# A minibinder for a putative bacterial nucleotidyltransferase

The binder covered a surface of a putative bacterial nucleotidyltransferase formed by a helix bearing two adjacent phenylalanines, a short strand, and a second helical stretch with another phenylalanine. Loops and charged side chains bordered this hydrophobic patch.

Target sequence: MVEMYMIWITSDRIEPTMKVKNVKIPIAQIKELCQLYHINKFALFGSVLRDDFMPNSDIDVLVEFQVGYTPGFFKLHQIQEEISQLFDGRKIDLVTPKFLNYQIRDQILDEMEVCYVAKG

Starting binder, 90 residues: ENVFDFFNFDFEDPEERLLYMYFSADEREEVGPSDDEYLERVLESAFEKKSDSLLRFVIRNLERYIERNGVARNARVLIEILRRILERRR

Predicted structure:
């Protein structure tokens, strides 16, 4: 297991102790959640990274599941709620790459702030 | 691209199987609209036992599907059913 390696990779382009623009990143808890649910990539995008983030804005989260581990609807909701608890109960808008339309997918992938990447 | 390319369904969960059946009916061409009414009543009964948070999650993701892929009739009807449940809980 290369958990330290994975943390190091995910923080390589992001300072490990820096918050993204508007929120603290609970990297250790994110790693544990991703390992539990077989998530290969966990990233933030959208207004949480920008100045137009409001106190009651949702945090946009992109996750990519390991092949064969994509959850059904109800489990995906459970995961969204567990992520919400990692961000102090703030509302999470959890999406996978398939939820993104073609026109915004490349923009989001370019702008997103990757918090966790599993070894591949 | 259809709803099954967009969403995954857990066949171990009988209520997710109901959702699968309902969205599969949307893809059929030889079945009349009245068959959908039975599935809609069963789904409404199943979702009446679920949390508001789950109902809103399902609505949000169906809206996202519709925004990307255009109208799936059964997705819109399910959204209306879930909104009706939420309204009754006020």
């Amino acid at each position: 297991m290369v958990e330290m390696y994975m943390i190091w990779i995910t923080s390589d382009r992001i300072e490990p102790t820096m918050k993204v623009k508007n929120v603290k990143i609970p990297i250790a808890q994110i790693k544990e959640l991703c390992q539990l649910y077989h998530i290969n990539k966990f990233a933030l995008f959208g207004s949480v990274l920008r100045d137009d983030f409001m106190p009651n804005s949702d945090i946009d989260v992109l996750v990519e599941f390991q092949v064969g581990y994509t959850p059904g609807f109800f489990k995906l909701h459970q995961i969204q709620e567990e992520i919400s608890q990692l961000f102090d109960g703030r509302k999470i808008d959890l999406v996978t790459p398939k939820f993104l339309n073609y026109q915004i997918r490349d923009q989001i992938l370019d702008e997103m702030e990757v918090c966790y990447v599993a070894k591949g | 691209e259809n709803v099954f390319d967009f969403f995954n369904f857990d066949f171990e969960d009988p209520e997710e199987r109901l959702l699968y059946m309902y969205f599969s009916a949307d893809e059929r061409e030889e079945v009349g609209p009245s068959d959908d009414e039975y599935l809609e009543r069963v789904l409404e009964s199943a979702f009446e036992k679920k949390s508001d948070s789950l109902l809103r999650f399902v609505i949000r993701n169906l809206e996202r599907y519709i925004e990307r892929n255009g109208v799936a009739r059964n997705a819109r009807v399910l959204i209306e059913i879930l909104r009706r449940i939420l309204e009754r809980r006020r």

Every structure and binding outcome described here was computed rather than measured. Each design carried mutations made in the best binder so far, called the template.

## Design 1

The variant with threonine in place of both Leu54 and Phe57, and isoleucine in place of Asn61, showed far poorer predicted binding. In the template, these helix 3 residues had together covered target Phe73, Phe74, Leu76, His77, Gln80 and Phe99. The variant could not be placed reliably, perhaps because threonine was too small and polar to replace leucine and phenylalanine.

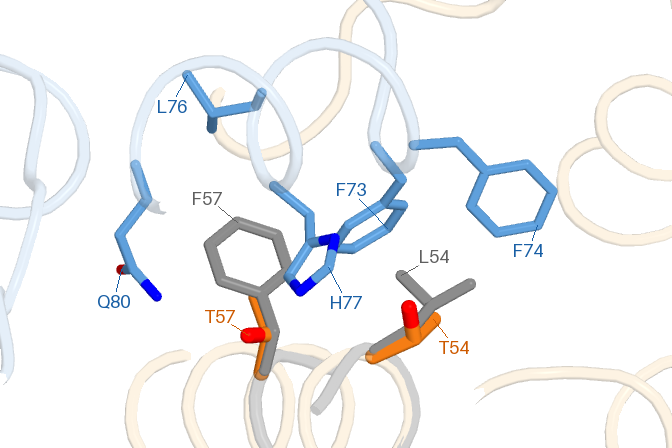
Threonine in place of Leu54 and Phe57, laid onto the starting pose beside target Phe73, Phe74 and His77, with old side chains gray, new ones orange and target residues blue. The close-ups each come from a single predicted structure, whose polar contacts are dashed; the text follows the consensus of the predictions, so the two can differ.

## Design 2

Against the template, glycine in place of both Glu29 and Ser34, with glutamine in place of Arg68, was predicted to make a better binder. Arg68, in helix 3, had hydrogen-bonded to the backbone of target Lys98 and Leu100 but sat near the positive target Arg105. Glutamine bonded to the backbone of target Phe99 and stayed against target Asn101. Relief of charge repulsion was a plausible cause, though the loop glycines, which made no lasting contact, could have contributed. This design became the template.

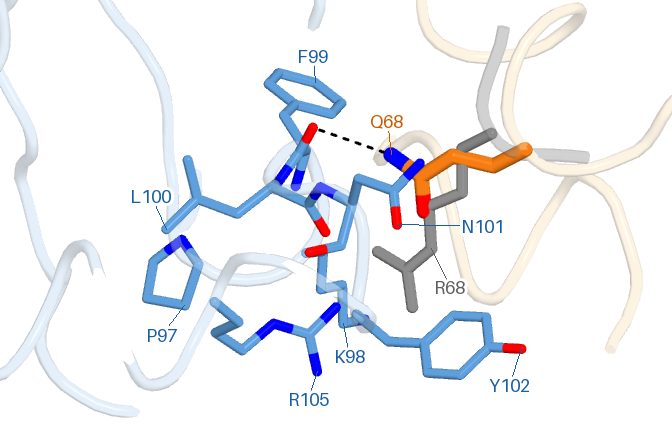
Glutamine in place of Arg68, with target Lys98, Phe99, Leu100, Asn101 and Arg105.

## Design 3

With isoleucine in place of Val58 and valine in place of Leu82, the binder was predicted to bind about as before. Neither original residue had engaged the target. The isoleucine, in helix 3, only grazed target Phe74, the valine in helix 4 stayed clear, and binder Leu19 lost its contact with target Phe73. The template was kept.

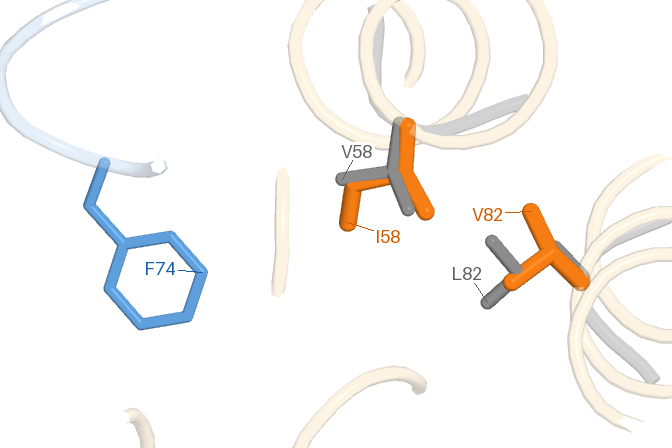
Isoleucine in place of Val58 and valine in place of Leu82, with target Phe74.

## Design 4

What glutamate in place of Asp5 and leucine in place of Lys50 did to predicted binding was reduce it. Binder loop position 5 lost its backbone hydrogen bond to target Lys98. The leucine rested on target Phe74, which the lysine had only brushed, but binder Phe47 left that ring and binder Leu54 lost its backbone bond to target His77. These losses apparently outweighed the new hydrophobic contact.

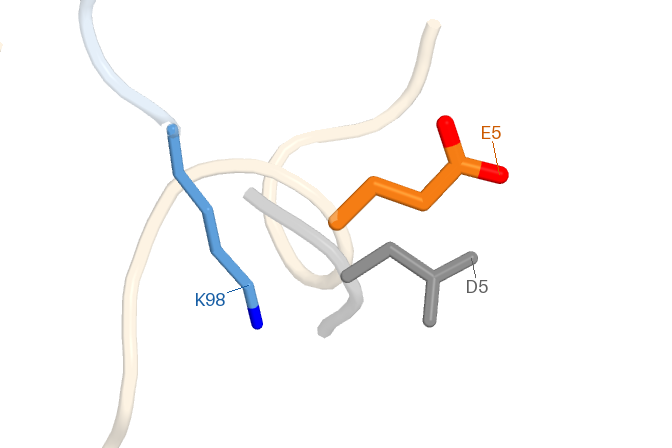
Glutamate in place of Asp5, with target Lys98.

## Design 5

With asparagine in place of Leu54 and tyrosine in place of Glu67, modelled affinity was far lower than the template's. The asparagine kept leucine's contacts with target His77 but not with target Phe74, while the tyrosine only skimmed target Asn101. Binder Asn8 also left target Pro71. A short polar amide was probably a poor partner for the target's aromatic ring.

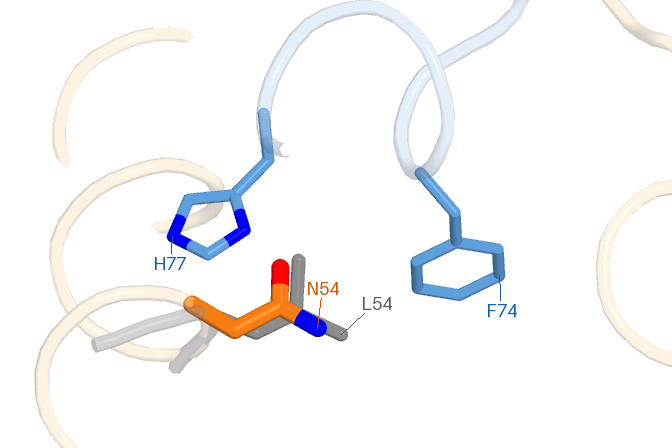
Asparagine in place of Leu54, with target Phe74 and His77.

## Design 6

Introducing isoleucine in place of Val58, proline in place of Gly70 and glutamate in place of Arg83 raised predicted binding. This time the isoleucine reached target Phe73, while the other two positions stayed off the interface. Binder Asp10 gained a hydrogen bond to the backbone of target Gly72 and binder Arg64 settled against target Phe99, although binder Gln68 lost its bond to that residue. Since the same isoleucine had brought no gain in design 3, its companions may have helped indirectly, the proline perhaps by stiffening a loop. All three mutations were carried forward.

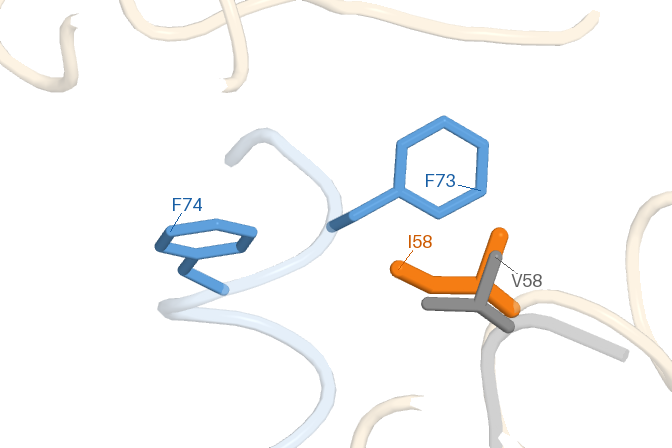
Isoleucine in place of Val58, with target Phe73 and Phe74.

## Design 7

The variant with asparagine in place of Asp10, glycine in place of Ser53 and arginine in place of Val77 showed poorer predicted binding. Ser53, in helix 3, had hydrogen-bonded to target His77 and Glu81. Glycine, lacking the hydroxyl, offered only a backbone bond to the histidine. The asparagine lost the bond to target Gly72, and the arginine made no lasting contact. The missing hydrogen bonds were the likely cost.

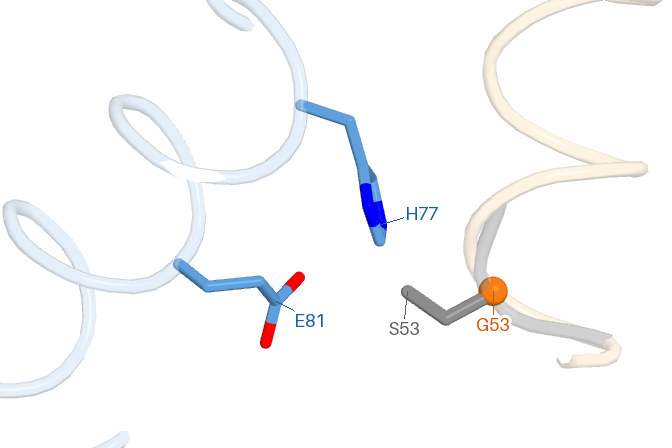
Glycine in place of Ser53, with target His77 and Glu81.

## Design 8

Against the template, glutamate in place of Asp5 and glycine in place of Pro33 were predicted to leave binding essentially unchanged. The backbone bond from binder position 5 to target Lys98 survived, and loop position 33 remained off the interface. This suggested that the glutamate alone did not explain design 4. Neither mutation was kept.

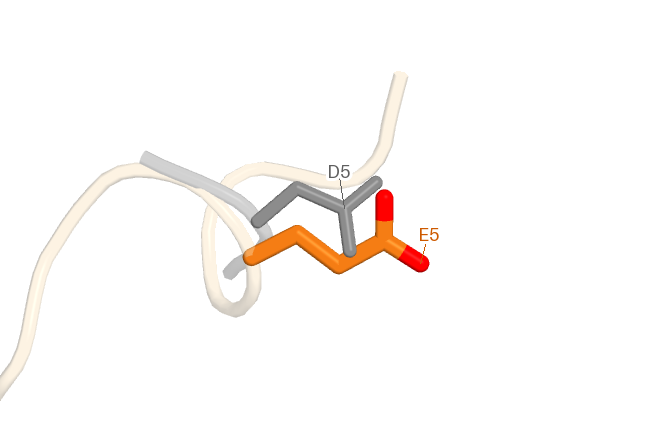
Glutamate in place of Asp5, with no target residue near enough to be drawn.

## Design 9

Given methionine in place of Glu1, threonine in place of Asn2 and glutamate in place of Ser51, the binder was predicted to bind less readily. Their own contacts did not explain this: only position 51 brushed target His77, both before and after. The effect may have been indirect, since binder Asp10, Lys50 and Ser53 lost contacts with target Gly72, Phe74 and Glu81, respectively.

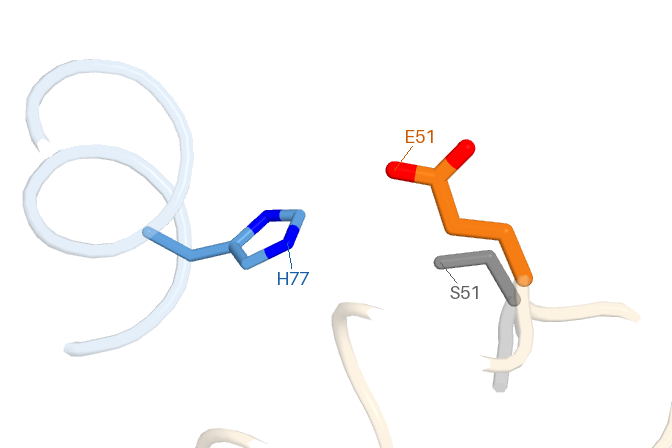
Glutamate in place of Ser51, with target His77.

## Design 10

The computed effect of asparagine in place of Phe6, serine in place of Asp10 and histidine in place of Leu54 was to reduce binding sharply. In the template, Phe6 had lain against target Lys98 and Phe99, Asp10 had bonded to target Gly72, and Leu54 had covered target Phe74 and His77. No dependable arrangement emerged, plausibly because both hydrophobic side chains had turned polar.

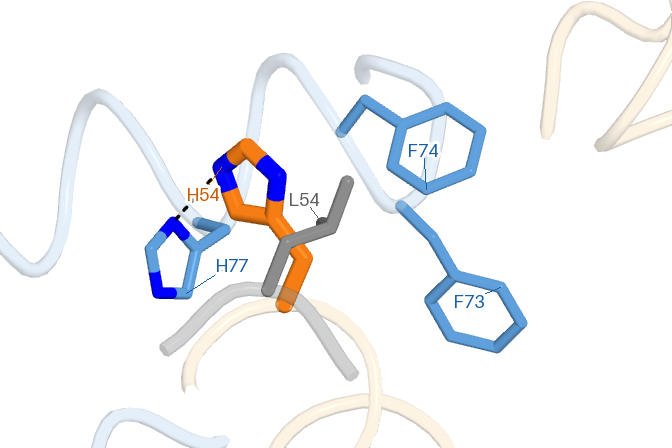
Histidine in place of Leu54, with target Phe73, Phe74 and His77.

## Design 11

With leucine in place of Phe4 and valine in place of Asp13, predicted affinity was higher than the template's. Binder loop position 13 still lay against target Phe74, but now offered hydrocarbon instead of a carboxylate, which probably suited the ring better. Position 4 made no lasting contact, yet nearby binder Glu1 gained a salt bridge to target Lys98, so either mutation could have helped. Binder Asp10 lost its bond to target Gly72. This design became the template.

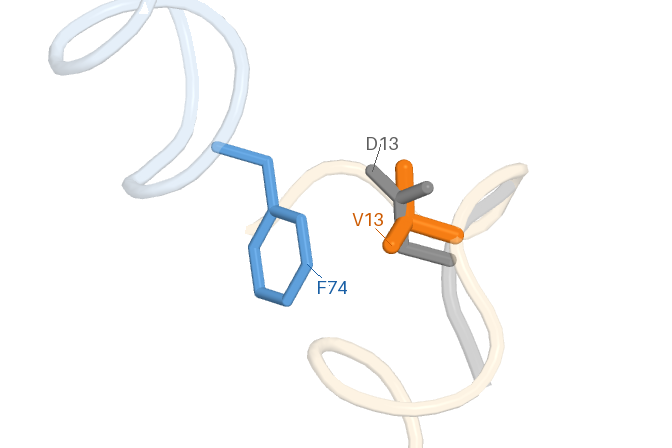
Valine in place of Asp13, with target Phe74.

## Design 12

Introducing methionine in place of Phe7, lysine in place of Asn8 and asparagine in place of Arg60 lowered predicted binding. Phe7 had spanned target Phe73 and Phe99, whereas methionine reached only the former. The lysine lay along target Thr70 to Gly72, trading a hydrogen bond to target Thr70 for a backbone bond with target Phe73. Position 60 stayed marginal, and the salt bridge from binder Glu1 disappeared. Losing the bridging aromatic ring may have mattered.

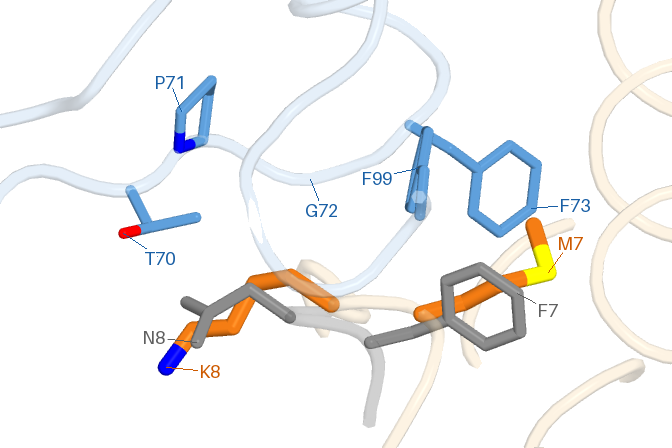
Lysine in place of Asn8 and methionine in place of Phe7, with target Thr70, Phe73 and Phe99.

## Design 13

The variant with alanine in place of Asp5 and phenylalanine in place of both Glu15 and Leu19 showed much poorer predicted binding. The alanine kept the backbone bond to target Lys98, though the salt bridge from binder Glu1 was lost. In helix 1, both new rings met target Phe73, while binder position 15 and Glu16 stopped packing against target Phe74. The added bulk may have shifted the helix.

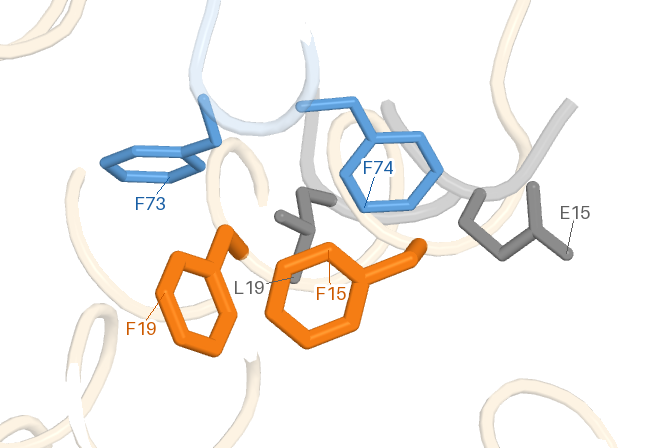
Phenylalanine in place of Glu15 and Leu19, with target Phe73 and Phe74.

## Design 14

Against the template, arginine in place of Lys50, aspartate in place of Leu54 and leucine in place of Gln68 were predicted to make a poorer binder. The arginine and aspartate both still met target Phe74, but the aspartate presumably paid for putting a charge there. In this template Gln68 had hydrogen-bonded to target Arg105 and the backbone of target Lys98 and Leu100, whereas leucine merely leaned on target Phe99 and Asn101. Binder Ser53 also lost its bond to target Glu81.

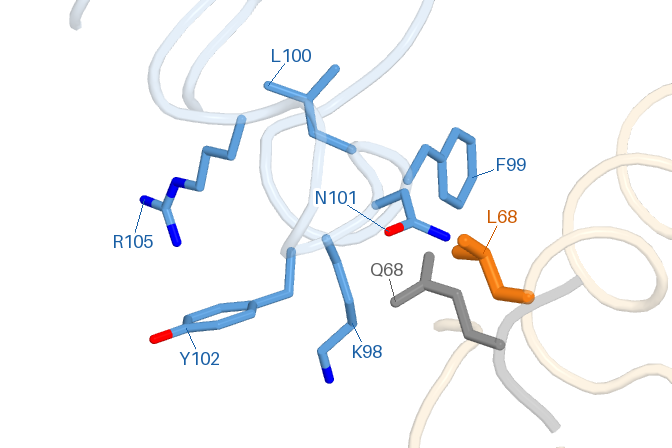
Leucine in place of Gln68, with target Lys98, Phe99, Asn101 and Arg105.

## Design 15

Carrying valine in place of Phe6, glutamate in place of Asp10 and histidine in place of Leu54, the binder was predicted to bind far less readily. As in design 10, its position was too uncertain to read contacts. Asp10 had only grazed target Gly72, so the likelier causes were removing the ring from target Lys98 and Phe99 and the leucine from target Phe74.

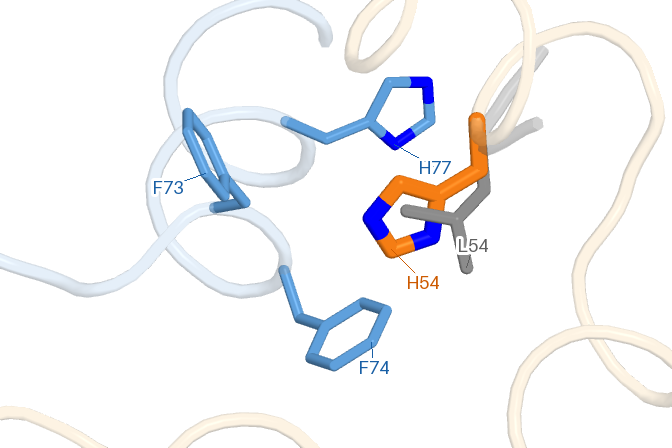
Histidine in place of Leu54, beside target Phe73, Phe74 and His77.

## Design 16

What glutamate in place of Asp10, leucine in place of Ile58 and lysine in place of Glu67 did to modelled binding was reduce it greatly. The glutamate gained contacts with target Pro71 and Gly72, the leucine still met target Phe73, and the lysine stayed clear. However, binder Glu1, Phe7 and Glu16 lost contacts with target Lys98, Phe99 and Gly72, respectively. This mix of gains and losses did not explain so large a drop.

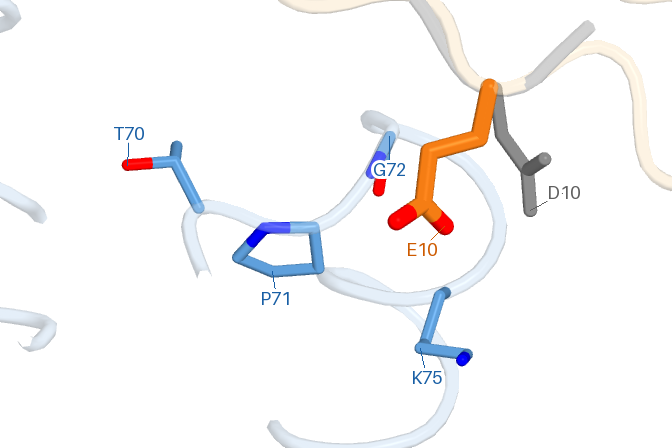
Glutamate in place of Asp10, with target Thr70, Pro71, Gly72 and Lys75.

## Design 17

With proline in place of Lys50, glutamine in place of Glu67 and methionine in place of Gln68, predicted affinity was about the same as the template's. The proline kept contact with target Phe74, and the new glutamine stayed off the target. Methionine gave up the hydrogen bonds of Gln68 but lay across target Phe99, Leu100 and Asn101, which may have compensated. The template was retained.

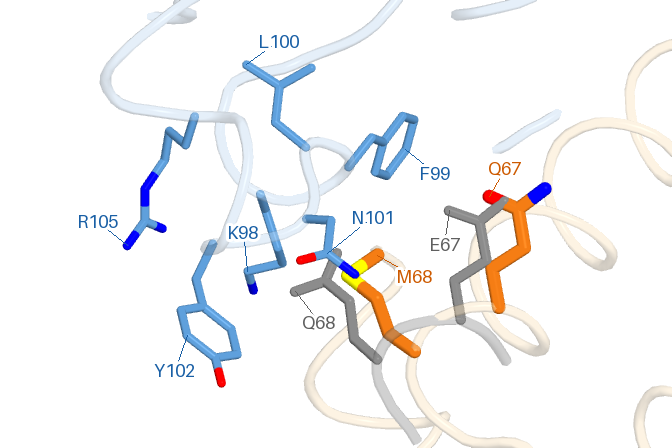
Methionine in place of Gln68 and glutamine in place of Glu67, with target Phe99, Leu100 and Asn101.

## Design 18

Introducing glutamate in place of Ser53, methionine in place of Ile58 and tryptophan in place of Arg64 lowered predicted binding steeply. The glutamate lost serine's hydrogen bonds to target His77 and Glu81, and may have been repelled by the latter. Tryptophan still covered target Val95 and Phe99 but could not replace arginine's salt bridge with target Asp93. The methionine stayed on target Phe73, though binder Phe9 left it. Extra bulk apparently could not substitute for matched polar partners.

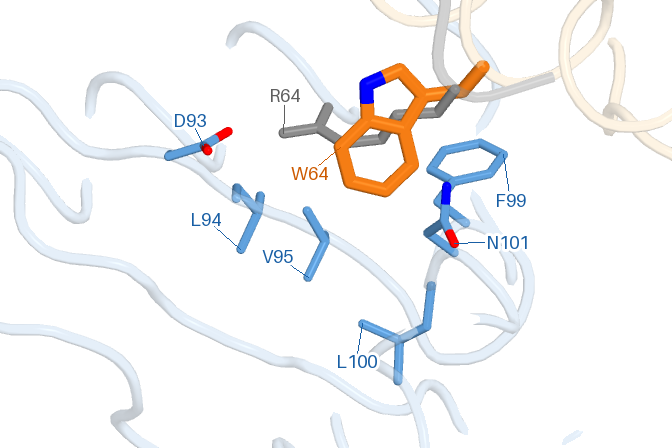
Tryptophan in place of Arg64, with target Asp93, Val95 and Phe99.

## Design 19

The variant with tyrosine in place of Leu19, glutamine in place of Leu54 and phenylalanine in place of Ile58 showed far poorer predicted binding. The tyrosine left target Phe73 and scarcely reached target Phe74. The glutamine lost both target Phe74 and the backbone bond to target His77, while the phenylalanine remained against target Phe73. Polar groups and added bulk probably spoiled the fit around these rings.

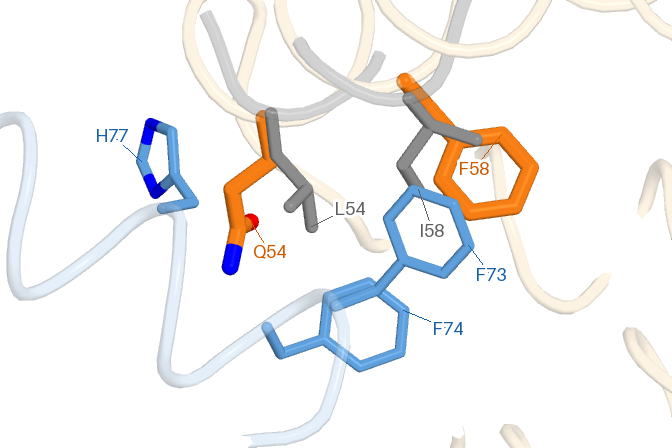
Glutamine in place of Leu54 and phenylalanine in place of Ile58, with target Phe73, Phe74 and His77.

## The final design and what the predictions favored

Design 11 was the best overall, with a confidently modelled interface and far better predicted binding than the start. It combined the mutations of designs 2, 6 and 11, giving the binder Leu4, Val13, Gly29, Gly34, Ile58, Gln68, Pro70 and Glu83.

Final binder: ENVLDFFNFDFEVPEERLLYMYFSADERGEVGPGDDEYLERVLESAFEKKSDSLLRFIIRNLERYIEQNPVARNARVLIEILERILERRR

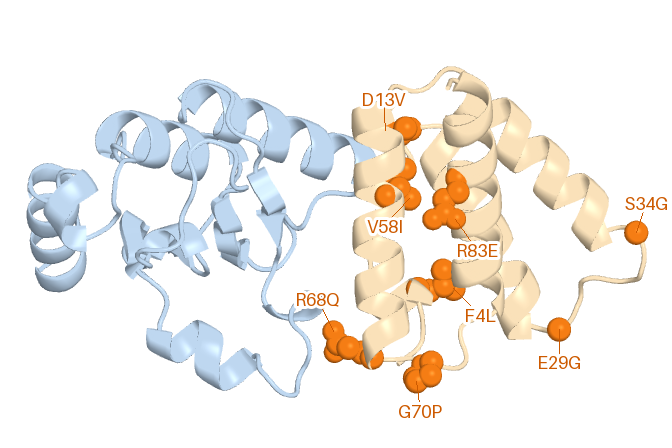
The final complex, with the target pale blue, the binder pale orange and side chains that differ from the start as orange spheres.

The predictions favored hydrophobic cover for the target's phenylalanines: binder Val13, Phe47 and Leu54 on target Phe74; binder Phe7, Phe9, Leu19, Phe57 and Ile58 on target Phe73; and binder Phe6 and Phe7 on target Phe99. Around this core they favored matched polar partners, with binder Ser53 bonding to target His77 and Glu81, binder Arg64 pairing with target Asp93, and binder Glu16, never mutated, holding the target backbone. At binder position 68, near target Arg105, uncharged glutamine or methionine served.

Because mutations always came in groups, individual roles remained inferences. The predictions nevertheless disfavored every design with a polar or charged residue at binder position 54, as well as those that removed the rings at 6, 7 or 57, replaced Ser53 or Arg64, or put an aromatic side chain at 19.